Side-chain edits in a minibinder against the phosphohistidine phosphatase SixA

This site on SixA, a phosphohistidine phosphatase from Verrucomicrobiota, poses a mixed chemical problem. Nonpolar side chains sit among exposed backbone groups along a strand and its adjoining loop, next to a helix bearing glutamate and arginine. A binder must cover the nonpolar surface without leaving buried polar groups unpaired.

Target sequence: MLLYLLRHANADTEAATDDARALSEKGRSQAEQVGRFCEAHEMHLSVVLTSPVRRAHETAVIVAEKMRAEWLVVPWLACGMHPEAALEELRAYRSHGSVMLVGHEPDFSQLAAHLLGLATATSLHVRKASLTLIDLGFFRAGAGCLQFSLPCKLM

Starting binder, 91 residues: MKKLIKKLFKILKKAQKFSKKMSKVFVKTGDQKEISKYNKKFNKEGLKAKELFQKLLELLPEKEAEKLIDRFEKALIKHREEFLEIQKPAQ

Backbone model:
Amino acid sequence: MLLYLLRHANADTEAATDDARALSEKGRSQAEQVGRFCEAHEMHLSVVLTSPVRRAHETAVIVAEKMRAEWLVVPWLACGMHPEAALEELRAYRSHGSVMLVGHEPDFSQLAAHLLGLATATSLHVRKASLTLIDLGFFRAGAGCLQFSLPCKLM
Amino acid sequence: MKKLIKKLFKILKKAQKFSKKMSKVFVKTGDQKEISKYNKKFNKEGLKAKELFQKLLELLPEKEAEKLIDRFEKALIKHREEFLEIQKPAQ
């Protein structure tokens, strides 16, 4: 499985609740840039899975529409994701060759560290709208191979 | 061992119930407070299921562990299909 980790793009600070914060104008531009990057490099996405939190969902829709990929909102990508539980949930997508996850920090640095067998996630800097690709051969800790981790500004 | 396997799938079904409730709220209203409520309940049960699943994989002989993995994956795939049906109107 090619596993893409996309941290949600920049979000506005003003909202009724933190979970209701929408993408900023900068954030929408970042998400569009990620979509163009994925399209230009012929990255094929079988499905885009997103956190239900608004800023993540909005990021996911922009990228998925550009890539002409189906998207789904899943509860296990919401803030406070458990890496081991997320790894087990990915089993439902074993038949999908490439899966993008759209979610949050520190969740994605923790997931990436878990998949790569790192002692700590603090060695990973996952920026907003950054794209990380891990080749996951088996659904277990340490079974991942990092292909790249790229900030939006370098896309 | 059989008792623990039955408990695993009971917890998994409970987690999947909360996941479906979140999905229905997302499609119907998008109310972020109500979504967060069901996400927290899902994560609590999901973590219990994950911990029990890993414990069982450590305790079972390899062949029985492989059968459990297959059954667990099939339950997740069935839930994914239900999830797709619920979310179709949002797409």

All structures and outcomes here come from prediction, and none from measurement. Each variant is built on and compared with the reference, the best design up to that point. Residues belong to the binder unless marked as the target's.

1. Phe26 to Trp enlarges a helix 1 ring that rests against target His57, Trp71 and Val73. Computed binding goes down sharply. Trp26 reaches the same three residues, but Lys33 and Lys50 lose contact with target Thr17 and Glu88, respectively. The bulkier indole may fit only by shifting the binder.

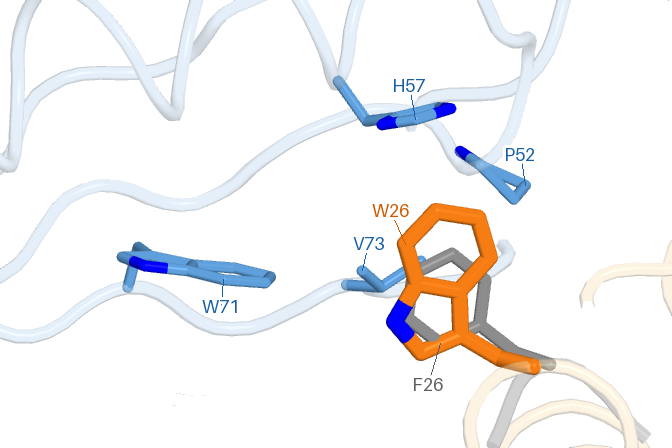
Phe26 to Trp, with the old side chain gray, the new one orange, and target Pro52, His57, Trp71 and Val73 blue. Throughout, dashed lines are the polar contacts of just the one model drawn; the description keeps to bonds found in a majority of the models.

2. Lys33 to Leu changes a helix 2 residue touching target Thr17, and Glu73 to Leu changes a helix 3 residue that touches target Arg91 and forms a salt bridge with target Arg94. The variant comes out far behind in the prediction. Both leucines keep those neighbors, but the salt bridge disappears, as do helix 2 contacts with target His82 and Glu88. Removing a negative charge beside two arginines is a plausible cause.

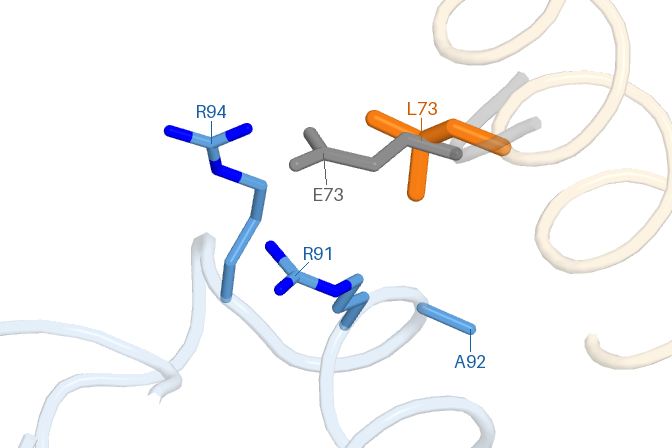
Glu73 to Leu beside target Arg91, Ala92 and Arg94.

3. Ser19 to Asp is paired with Gln87 to Met. Ser19, in helix 1, grazes target Pro75, while Gln87, in helix 3, lies along target Leu72 and Val73 and hydrogen-bonds to the latter's backbone. Computed binding goes down steeply, and the binder cannot be placed reliably. Methionine cannot replace the amide's hydrogen bonding, and aspartate brings charge near a nonpolar ring, so either could be responsible.

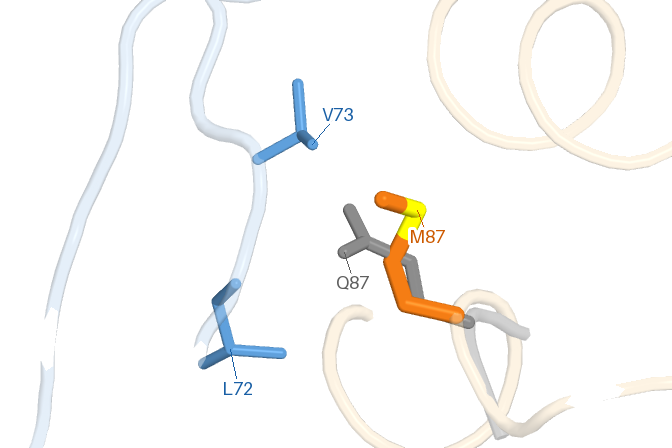
Gln87 to Met near target Leu72 and Val73, with the variant laid onto the reference pose.

4. Phe42 to His alters a helix 2 ring against target Pro75 and Trp76, and Leu84 to Ile alters a helix 3 contact with target Leu72. This pair comes out ahead in the prediction and becomes the reference. Both positions keep their partners, and Asn43 gains a hydrogen bond to the backbone of target Pro75. The smaller ring may let its neighbor approach, though the two edits cannot be credited separately.

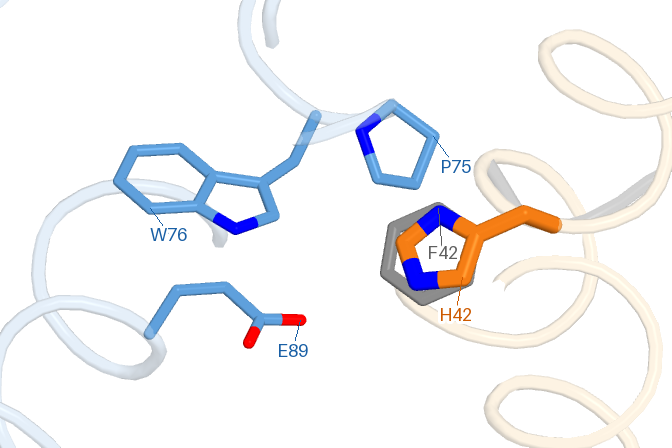
Phe42 to His with target Pro75, Trp76 and Glu89.

5. Ile69 to Met, at a helix 3 position that only brushes target Arg91, accompanies Gln87 to Met, opposite target Leu72 and Val73. The prediction puts the variant far behind, with no dependable binding arrangement. The edit shared with variant 3 points toward loss of the glutamine's bond to the target backbone.

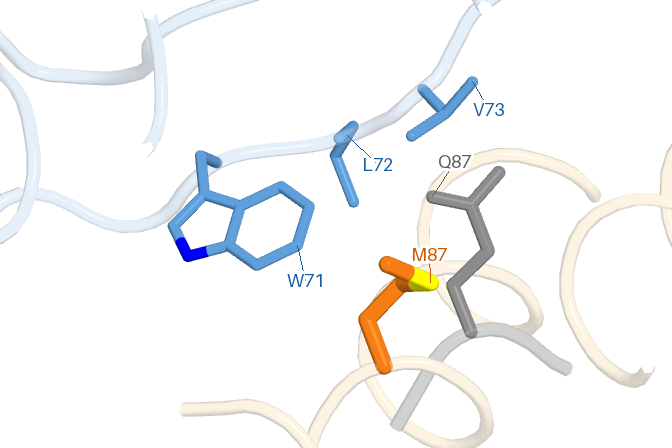
Gln87 to Met with target Trp71, Leu72 and Val73.

6. Ile69 to Leu and Glu73 to Gln both face target Arg91. In the reference, Ile69 scarcely reaches it, while Glu73 forms salt bridges with it and with target Arg94. Computed binding goes down. Leu69 now lies against target Arg91 and Gln73 hydrogen-bonds to it, but a neutral amide probably cannot make up for two charge pairs.

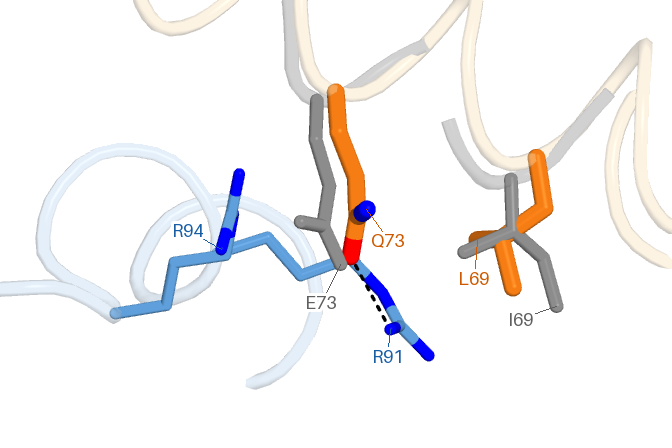
Glu73 to Gln and Ile69 to Leu beside target Arg91 and Arg94.

7. Asn39 to Ala shortens a helix 2 side chain touching target Pro75 and Ala78. Computed binding goes up, and the edit is carried forward. Ala39 touches only target Pro75, while Gln32 gains a hydrogen bond to the backbone of target Arg54. A methyl group likely suits this nonpolar spot better than an amide that sheds water without bonding to the target, and alanine also favors helices.

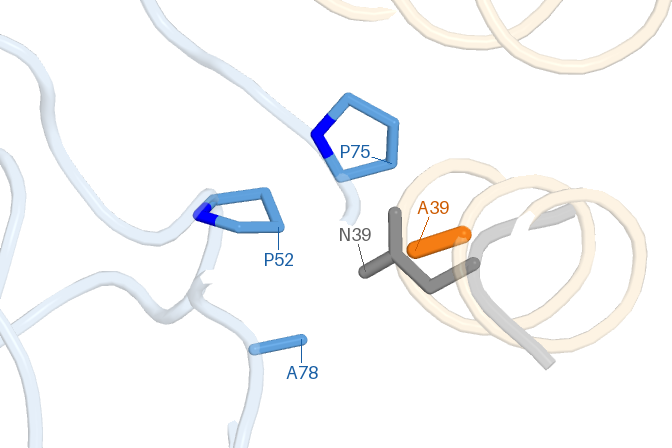
Asn39 to Ala among target Pro52, Pro75 and Ala78.

8. Leu47 to Asn and Phe53 to Tyr change helix 2 residues that contact target His82 and Glu88, respectively. The prediction is about level, so the reference stays. Tyr53 keeps its partner, whereas Asn47 merely skims target His82 and Ala85. Lys50 gains a salt bridge with target Glu89, perhaps offsetting packing lost at target Trp76, Glu84 and Ala92.

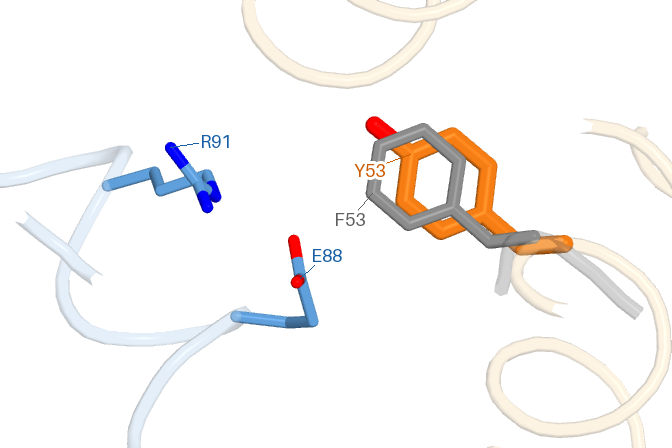
Phe53 to Tyr next to target Glu88 and Arg91.

9. Arg80 to Tyr and Gln87 to His replace helix 3 residues that hydrogen-bond to the target backbone at Ala92 and Val73, respectively. Arg80 also lies against target Ala92, Tyr93 and His96. Computed binding goes down by a wide margin. Tyr80 touches target Leu72 and Tyr93 and bonds to target His96, and His87 stays against the strand, but both backbone bonds vanish, along with that from Gln32 to target Pro52. Rigid rings apparently cannot match the reach of the flexible originals.

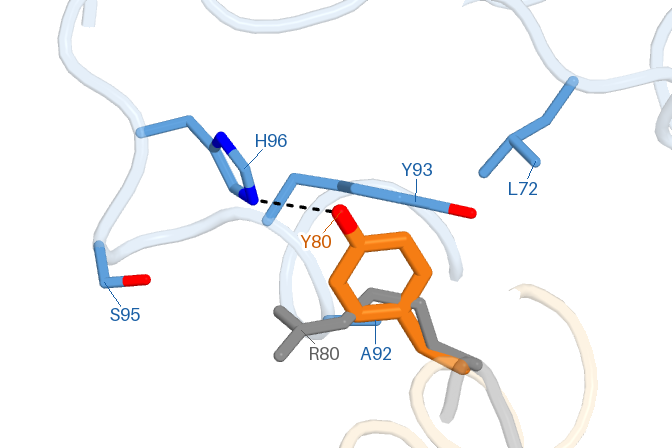
Arg80 to Tyr amid target Leu72, Ala92, Tyr93 and His96.

10. Ile77 to Trp enlarges a helix 3 contact with target Ala92, while Gln87 to Met removes the amide bonded to target Val73. The result falls far behind in the prediction. The binder sits differently, with Trp77 grazing target Lys66 and Met87 touching target Glu58 and bonding through its own backbone to target Arg54. Crowding at position 77, the lost amide, or both may disfavor the earlier placement.

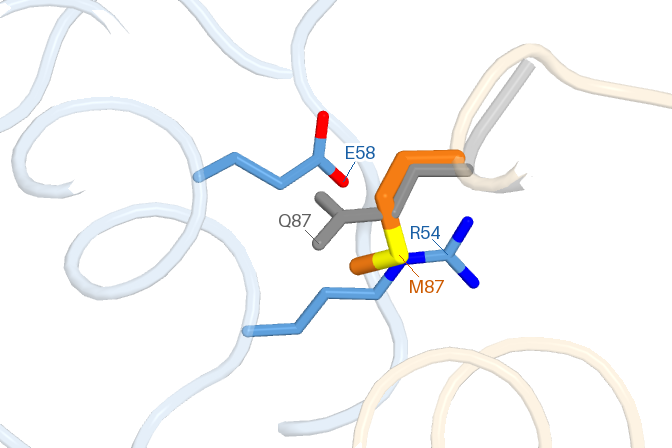
Gln87 to Met near target Arg54 and Glu58, with the reference binder laid onto the variant's pose.

11. Phe26 to Asn removes the ring against target His57, Trp71 and Val73, and Arg80 to Ile removes the group bonded to target Ala92. Computed binding goes down heavily. The modelled placement is too uncertain for contacts to be read, but losing nonpolar packing and a backbone bond together could explain the result.

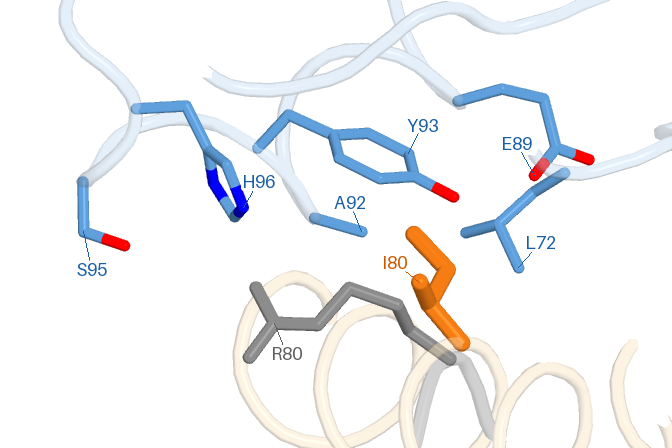
Arg80 to Ile near target Ala92, Tyr93 and His96, with the variant laid onto the reference pose.

12. Ile35 to Met, in helix 2, and Phe83 to Tyr, in helix 3, alter contacts with target Pro52 and Val74, respectively. Computed binding is essentially unchanged, and neither edit is kept. Both contacts persist, and Tyr83 adds packing and a backbone hydrogen bond at target Val73. The contacts do not explain why this brings no gain.

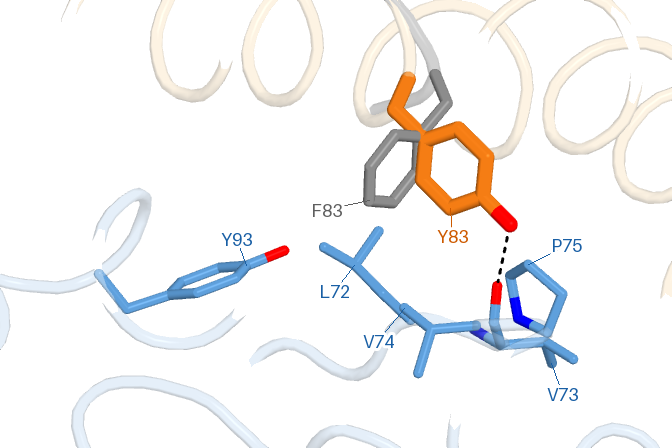
Phe83 to Tyr with target Leu72, Val73, Val74 and Pro75.

13. Asn43 to Val replaces the helix 2 amide bonded to the backbone of target Pro75, and Phe72 to Tyr extends a helix 3 ring in marginal contact with target Glu88 and Arg91. The variant comes out behind in the prediction. Val43 rests on target Trp76, and Tyr72 remains peripheral. His42 gains a hydrogen bond to target Glu89, but the bonds lost to target Pro75, Arg54 and Asp19 probably outweigh it.

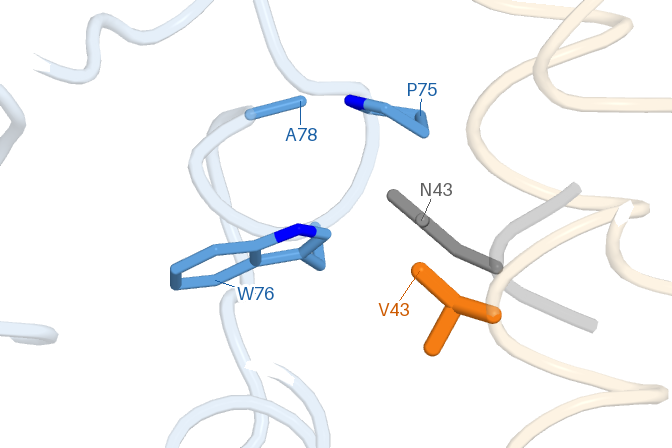
Asn43 to Val beside target Pro75, Trp76 and Ala78.

14. Asn43 to Trp and Arg80 to Leu exchange the side chains bonded to the target backbone at Pro75 and Ala92. Computed binding goes down. Trp43 spreads over target Trp76, Met81, His82 and Ala85, and Leu80 touches target Ala92 and Tyr93. The added nonpolar contact seems insufficient to repay the missing hydrogen bonds.

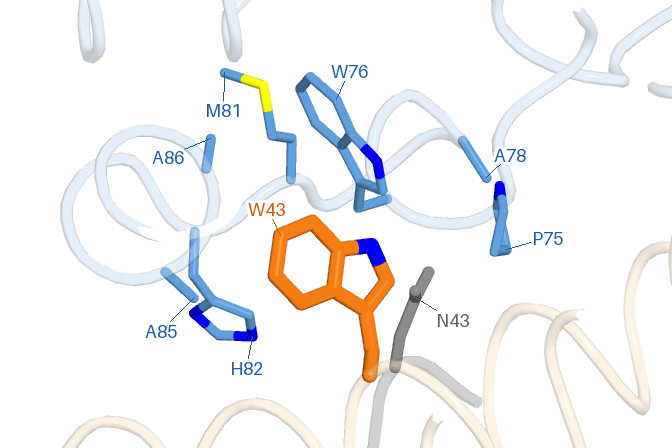
Asn43 to Trp among target Pro75, Trp76, Met81, His82 and Ala85.

15. Lys50 to Ala trims a helix 2 residue lying on target Glu84 and Ala85, and Phe83 to Leu replaces the ring on target Val74. The pair comes out ahead in the prediction and is kept. Ala50 meets target Ala85 and Glu88, and Leu83 turns to target Leu72. Phe53 and Phe72 now press against target Arg91, and Leu76 against target Glu89. Smaller side chains may let the helices settle closer, although neither edit is tested alone.

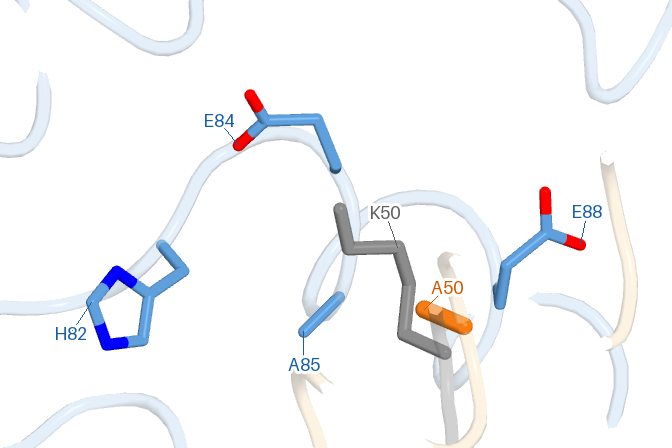
Lys50 to Ala facing target His82, Glu84, Ala85 and Glu88.

Variant 15 is the best design overall, far ahead of the start in the prediction and with a confidently modelled interface. It carries Asn39 to Ala, Phe42 to His, Lys50 to Ala, Phe83 to Leu and Leu84 to Ile.

Final sequence: MKKLIKKLFKILKKAQKFSKKMSKVFVKTGDQKEISKYAKKHNKEGLKAAELFQKLLELLPEKEAEKLIDRFEKALIKHREELIEIQKPAQ

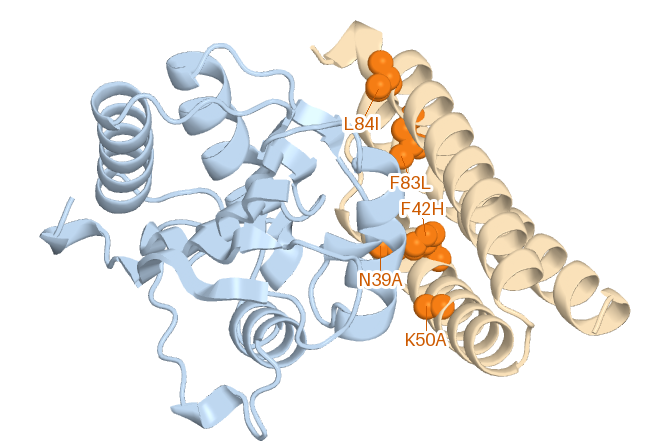
The final complex, with the target pale blue, the binder pale orange, and side chains that differ from the start as orange spheres.

The predictions favor a binder that pairs the target's exposed backbone with polar side chains: Gln87 for target Val73, Arg80 for target Ala92 and Asn43 for target Pro75. They also favor a negative charge at position 73, facing target Arg91 and Arg94. Every variant replacing one of these four falls behind, though each carries a second edit. Gln32 and Gln91 add bonds to the target backbone at Pro52 and Trp71 but are never varied.

For packing, the predictions favor modest size: phenylalanine at 26 against target His57, Trp71 and Val73, and alanine at 39 against target Pro75. His42 with Ile84, and Ala50 with Leu83, are favored as pairs, while the substitutions tried at 35, 47 and 53 appear tolerated. The predictions argue against enlarging position 26 to tryptophan, neutralizing position 73, or trading a hydrogen bond to the target backbone for more nonpolar contact.